Side-chain changes in a minibinder against an Actinomycetota polyketide cyclase

The starting design is a 90-residue helical minibinder that rests its third, fourth and fifth helices against a largely hydrophobic patch on a polyketide cyclase from Actinomycetota. All structures and outcomes here are computed predictions, untested by experiment.

Target sequence: MPELPSDADIACPASTIFDIIIDLKGEGRWLSESSAFKGTVEISTDPVQLGTTYREPGPIGVRNGVVTEFDPPTRITFDQPMTLKWHLGTLGVVLRYTLTPCDGGTHVHRVCTLTVPSHLALLKPIFVRSFRVESARTLAALKAYADRLGHDDATGASQP

Starting binder sequence: MSRRLRILRRLYRRVARRLRRRGVDVAAVRRRPIPAAAALVRDWLFGASDDELEEWADKLERFLDAGDDSPAFRKLLEEFIQALAEEFPD

A model of the two together, with the target as the first chain:
Amino acid sequence: MPELPSDADIACPASTIFDIIIDLKGEGRWLSESSAFKGTVEISTDPVQLGTTYREPGPIGVRNGVVTEFDPPTRITFDQPMTLKWHLGTLGVVLRYTLTPCDGGTHVHRVCTLTVPSHLALLKPIFVRSFRVESARTLAALKAYADRLGHDDATGASQP
Amino acid sequence: MSRRLRILRRLYRRVARRLRRRGVDVAAVRRRPIPAAAALVRDWLFGASDDELEEWADKLERFLDAGDDSPAFRKLLEEFIQALAEEFPD
């Protein structure tokens, strides 16, 4: 069961970063589409809260997600199993964010946990690479966007 | 030819032969627009180390030797052909 961690220090308060993460309707402002990510739709509640559901269509399957942990501004978990095309079954996908204050901002620890059923063992390395690439892209995009907001809003952000 | 391309050509020929024996028109599969899923397969095949690719190739060959005829496995083999169609002439 692969765990795919990503880490970034972001020059922004945890609450600001958390608000970006939970703004699923506004996700396209900071996270562009890719070959693997086509946005988030059918979001059940706005703002996002514990139990919010959503749907992420994609090229190899559809993720049907639910928020299973919600502790603003420090922790959120998205449980979003992917129903694969061609009746291949379901890939387990869990995304967990942990936000911890640090000097000059917030440390973001994001873990994508995959559960690949045994009958898909041949595809496992392909799934792992795809999710690793998208995890890195997602956290880099979040950092770039949030750093820009922190710079624009802060009067004392620049500290030599 | 690189080690990667030698491995991929071996696999391509083996998969194409398997599909043809099962009645699949491989030329038609090659002409289909490349779906996004085939692009993910291609990204892995060209991004993996030579050792990782060889290990995966051995697994694929074992699945082919076992004779799995499931519709899901057939579609995976077609995706593999589509992922490599630009690299290898039929």

On binder helix 3, Ala36 meets target Pro59, while Ala37 and Leu40 meet Ile60 in the same target loop. Binder Val41 and Trp44 face a target helix, the valine touching Ile126 and the tryptophan covering Pro125, Ile126 and Arg129. From helix 4, Trp56, Leu60 and Phe63 gather around target Leu122, and Trp56 also hydrogen bonds to its backbone. On helix 5, Ala72 touches target Leu88, Lys75 lies against target Trp86, and Leu76 reaches target Leu88 and Leu123. Each design below is compared with its parent, meaning the best design up to that point.

The first design changes leucine 40 to arginine and is predicted to diminish binding greatly. Leucine sits against target Ile60, whereas the arginine variant has no reliable modelled placement. A likely reason is the cost of pushing a charged group against a hydrocarbon side chain.

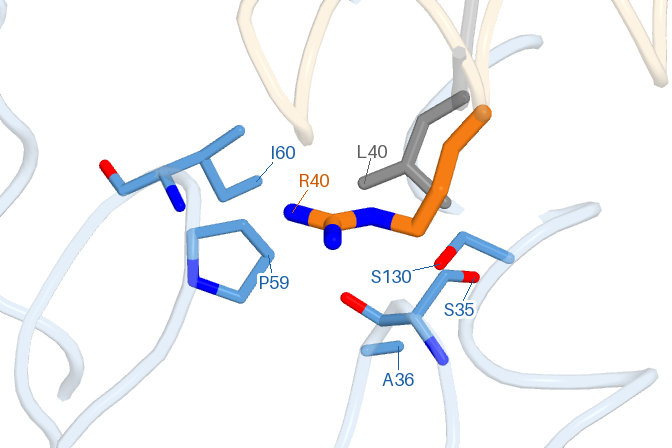
Leucine 40 to arginine, overlaid on the parent's pose near target Pro59, Ile60 and Ser130, with the old side chain gray, the new one orange and target residues blue. Throughout, dashed lines are the polar contacts of just the one model drawn; only those that persist from model to model count as bonds in the text.

Changing leucine 40 to tyrosine together with lysine 75 to arginine ranks lower. The original residues touch target Ile60 and Trp86 respectively, but the new complex is too uncertain to read contacts from. Tyrosine may be too bulky here, although either change could be responsible.

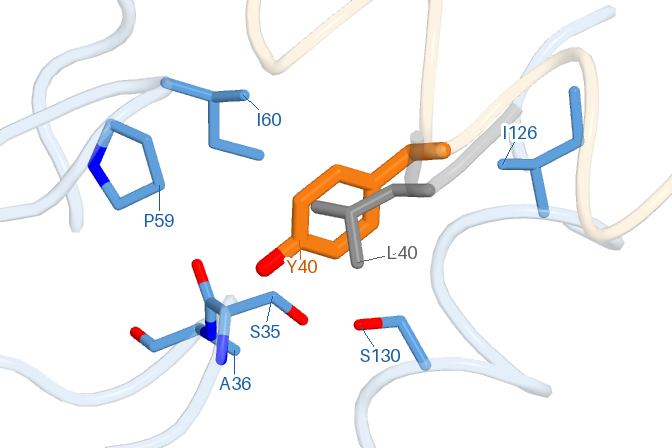
Leucine 40 to tyrosine, with target Pro59, Ile60, Ile126 and Ser130.

Leucine 40 to alanine is expected to give a weaker binder, again without a dependable pose. Alanine is nonpolar, but its methyl group probably cannot fill the space that leucine occupies beside target Ile60.

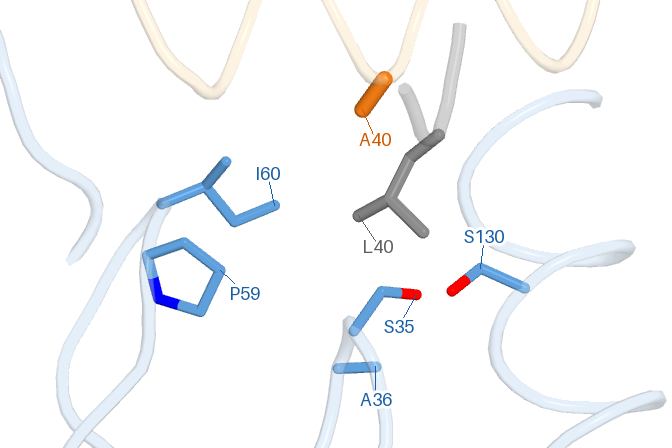
Leucine 40 to alanine beside target Pro59, Ile60 and Ser130.

The next design pairs tryptophan 44 to threonine with leucine 60 to methionine, and it ranks far lower. In the parent, the tryptophan spans target Pro125, Ile126 and Arg129, and the leucine touches target Leu122. No trustworthy arrangement emerges for the variant. Losing the broad indole ring is a plausible cause, but the methionine's effect cannot be separated out.

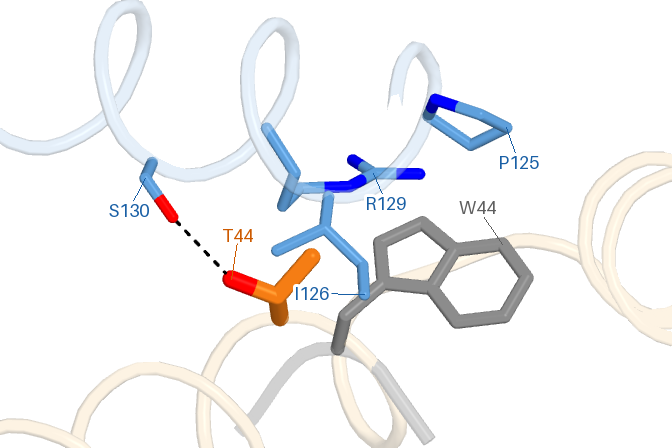
Tryptophan 44 to threonine, facing target Pro125, Ile126 and Arg129.

Phenylalanine 63 to tryptophan is predicted to impair binding. The phenyl ring on helix 4 leans on target Leu122, and where the tryptophan would settle is unclear. Its larger, rigid ring system may be hard to accommodate there.

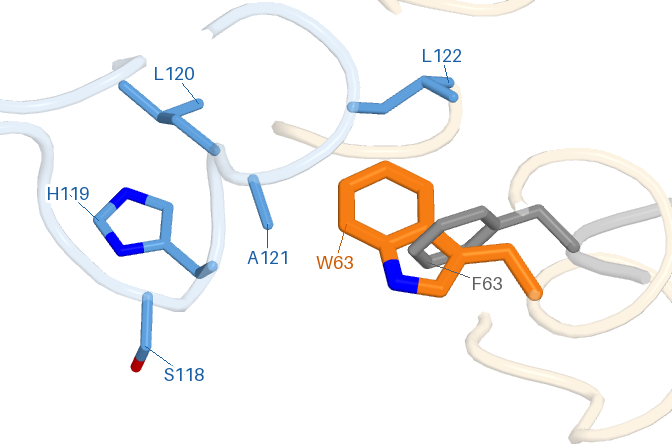
Phenylalanine 63 to tryptophan near target His119, Ala121 and Leu122.

With leucine 40 changed to asparagine, the design is expected to be a much weaker binder. No convincing pose replaces the packing against target Ile60. Asparagine is close to leucine in size, which suggests that polarity is the problem. Both strongly polar replacements fare worse than alanine or the design containing tyrosine.

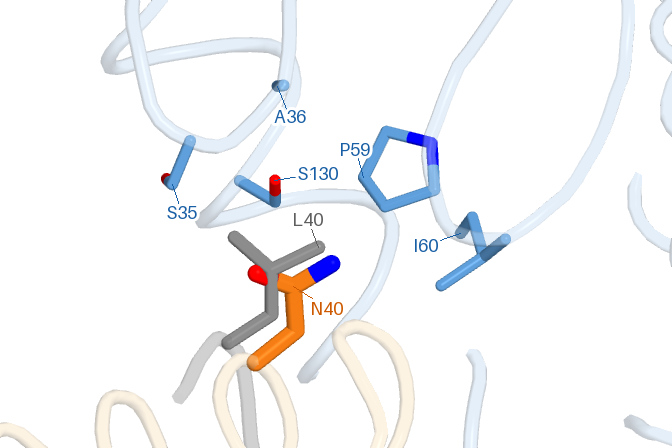
Leucine 40 to asparagine, shown with target Pro59, Ile60 and Ser130.

Alanine 37 to methionine is predicted to boost binding greatly. Alanine touches only target Ile60, while methionine keeps that contact and extends to Leu123 and Phe127. Its long, flexible, nonpolar chain appears to fill a hydrophobic space between the target's loop and helix. Elsewhere, binder Leu40 picks up target Ser130, and binder Lys75 picks up target Leu88. This design replaces the starting one as the parent.

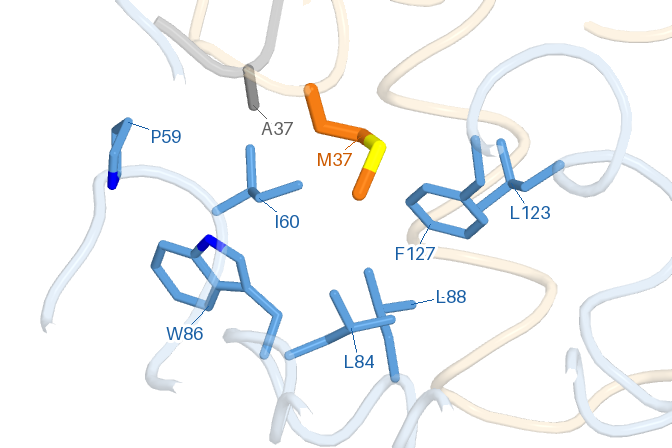
Alanine 37 to methionine among target Ile60, Trp86, Leu123 and Phe127.

Combining glycine 47 to asparagine with phenylalanine 63 to arginine ranks higher. The glycine on helix 3 has no stable partner, whereas asparagine lies against target Arg129. Arginine keeps the phenylalanine's contact with target Leu122, presumably through its hydrocarbon stem, which can bend in ways tryptophan cannot. Binder Met37 gains target Trp86, and binder Val41 and Trp56 gain contact with target Ile126, while binder Lys59 and Leu60 lose Leu122. Neither change can be credited alone, and both are carried forward.

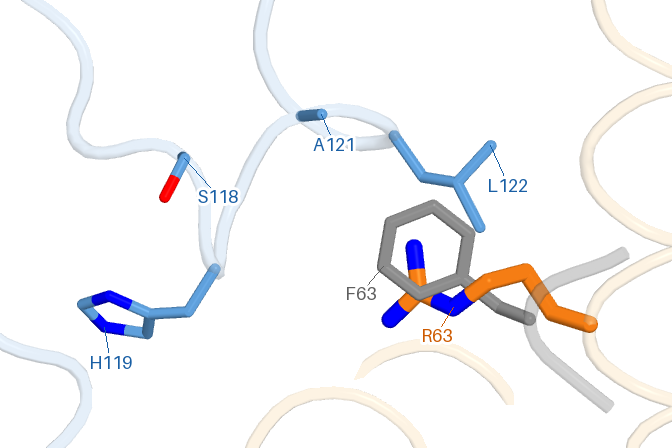
Phenylalanine 63 to arginine near target His119, Ala121 and Leu122.

On helix 5, phenylalanine 73 to isoleucine plus lysine 75 to tyrosine leaves predicted binding about the same. The parent's phenylalanine rests on target Leu122, which isoleucine only grazes, and tyrosine covers target Trp86 and Leu88 as lysine does. Binder Leu60 regains Leu122, but Met37 loses Trp86. These shifts may offset one another, and the parent is kept.

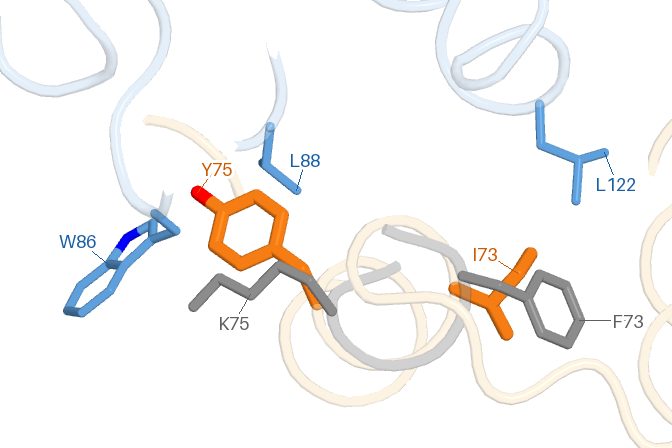
Lysine 75 to tyrosine and phenylalanine 73 to isoleucine, with target Trp86, Leu88 and Leu122.

Lysine 75 to isoleucine ranks about level with the parent. Both side chains contact target Trp86 and Leu88, suggesting that this position contributes through its carbon atoms and has little need for a charge. The lysine stays.

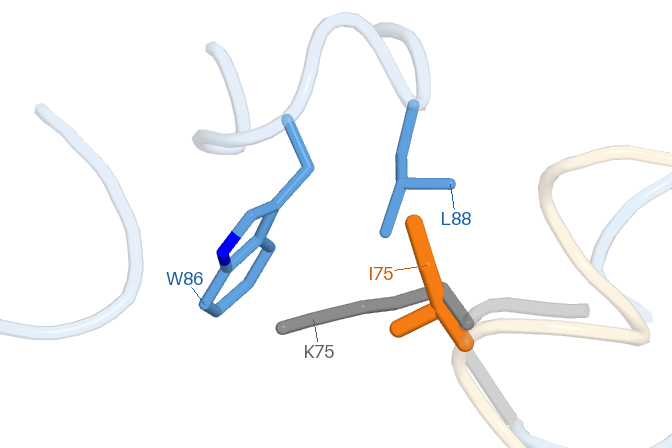
Lysine 75 to isoleucine beside target Trp86 and Leu88.

Changing aspartate 43 to histidine is predicted to diminish binding. In the parent, this helix 3 aspartate lies against target Arg129 and forms a salt bridge with it. Histidine, usually neutral, hardly reaches the arginine. Binder Leu40, Val41 and Asn47 also lose their respective contacts with target Ser130, Ile126 and Arg129, although Met37 gains Leu123 and Leu60 gains Leu122. The penalty may reflect this wider loosening along helix 3 as well as the missing charge.

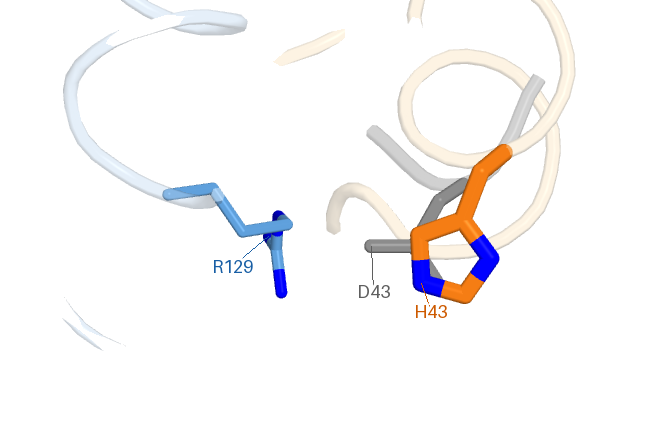
Aspartate 43 to histidine next to target Arg129.

A design with leucine 5 to lysine and tryptophan 44 to phenylalanine is expected to be a weaker binder. Position 5, on helix 1, makes no lasting target contact in either form. Phenylalanine still meets target Pro125, Ile126 and Arg129, but binder Asn47 loses Arg129. The smaller ring may cover this surface less fully, though an effect of Lys5 on the binder's own fold cannot be excluded.

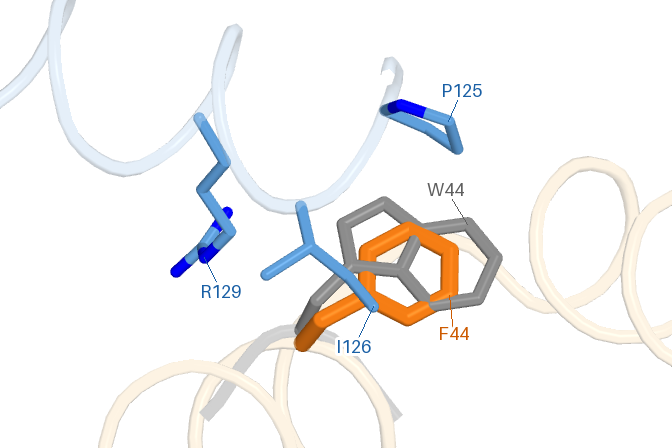
Tryptophan 44 to phenylalanine against target Pro125, Ile126 and Arg129.

Glutamate 79 to phenylalanine is predicted to improve binding. The glutamate on helix 5 has no consistent target contact, whereas phenylalanine reaches target Trp86 and Leu88. An aromatic ring probably suits these greasy loop residues better than a carboxylate does. Binder Met37 gains contact with target Leu123, while Val41 and Trp56 lose target Ile126. This design becomes the parent.

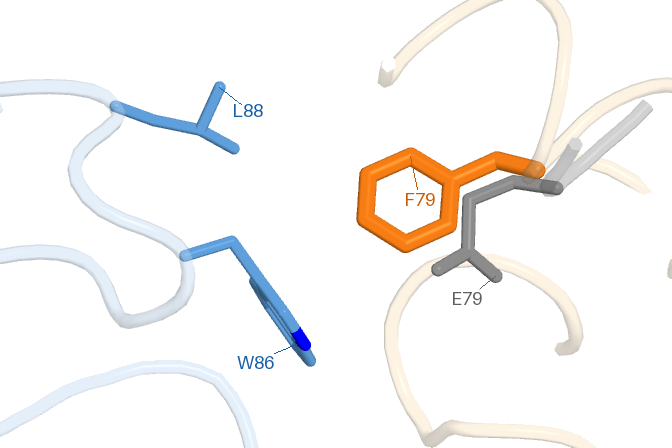
Glutamate 79 to phenylalanine beside target Trp86 and Leu88.

Aspartate 43 to leucine makes little difference to predicted binding. The salt bridge to target Arg129 gives way to a glancing touch, and binder Val41 recovers target Ile126. The charge pair therefore seems dispensable in this parent, perhaps because leucine favors a helix and preserves nearby packing better than histidine. The aspartate is retained.

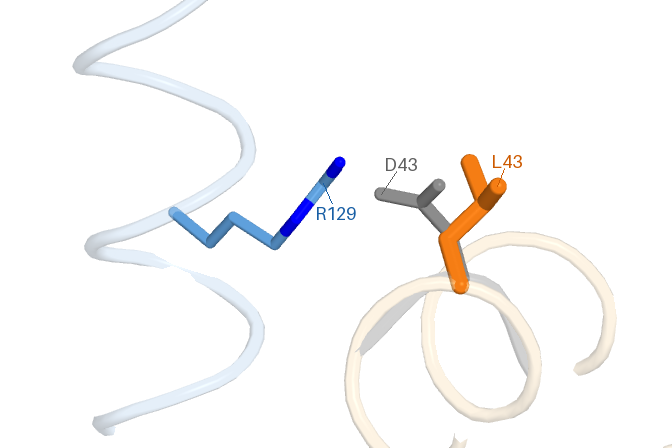
Aspartate 43 to leucine next to target Arg129.

Changing lysine 59 to valine ranks about the same. The lysine on helix 4 only brushes target Leu122, while valine packs against it. Binder Val41 also gains target Ile126, and Asp43 adds packing against Arg129. The contacts do not explain the lack of predicted benefit, and the change is not carried forward.

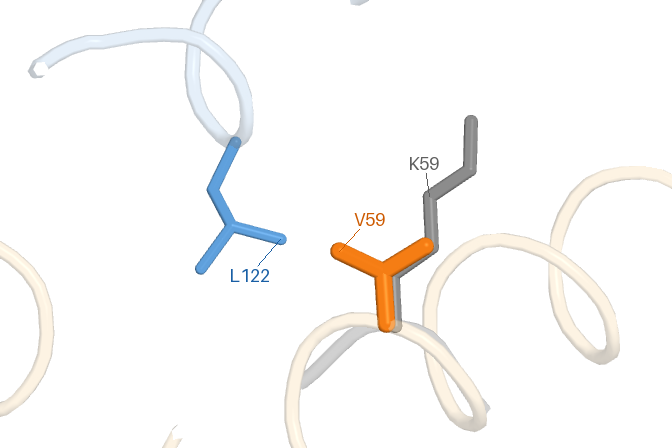
Lysine 59 to valine beside target Leu122.

The best design overall carries alanine 37 to methionine, glycine 47 to asparagine, phenylalanine 63 to arginine and glutamate 79 to phenylalanine. It ranks far higher than the start, and its interface is modelled with confidence.

Final binder sequence: MSRRLRILRRLYRRVARRLRRRGVDVAAVRRRPIPAMAALVRDWLFNASDDELEEWADKLERRLDAGDDSPAFRKLLEFFIQALAEEFPD

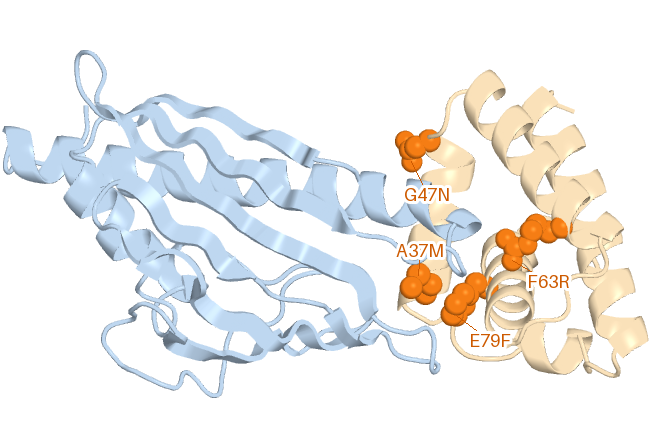
The whole final complex, with the target pale blue, the binder pale orange and the side chains that differ from the start as orange spheres.

Against this target, the predictions favor well-fitted hydrophobic packing centered on binder helix 3. They favor a long nonpolar side chain such as methionine at 37, reaching target Ile60, Trp86, Leu123 and Phe127, and leucine at 40 against Ile60. Tryptophan appears preferable at 44, across target Pro125, Ile126 and Arg129, although that evidence comes from paired changes. Binder Trp56, Phe73 and Leu76 surround target Leu122, and an aromatic ring at 79 is favored against target Trp86 and Leu88. Binder Asn47 and Arg63 are supported as a pair.

There is more freedom at binder positions 59 and 75, where lysine and the nonpolar replacements rank alike, and at 43, which accepts aspartate or leucine. The predictions argue most strongly against arginine or asparagine at 40 and against threonine at 44 combined with methionine at 60. They also disfavor shrinking position 40 to alanine, placing histidine at 43, or putting a bulky tryptophan at 63.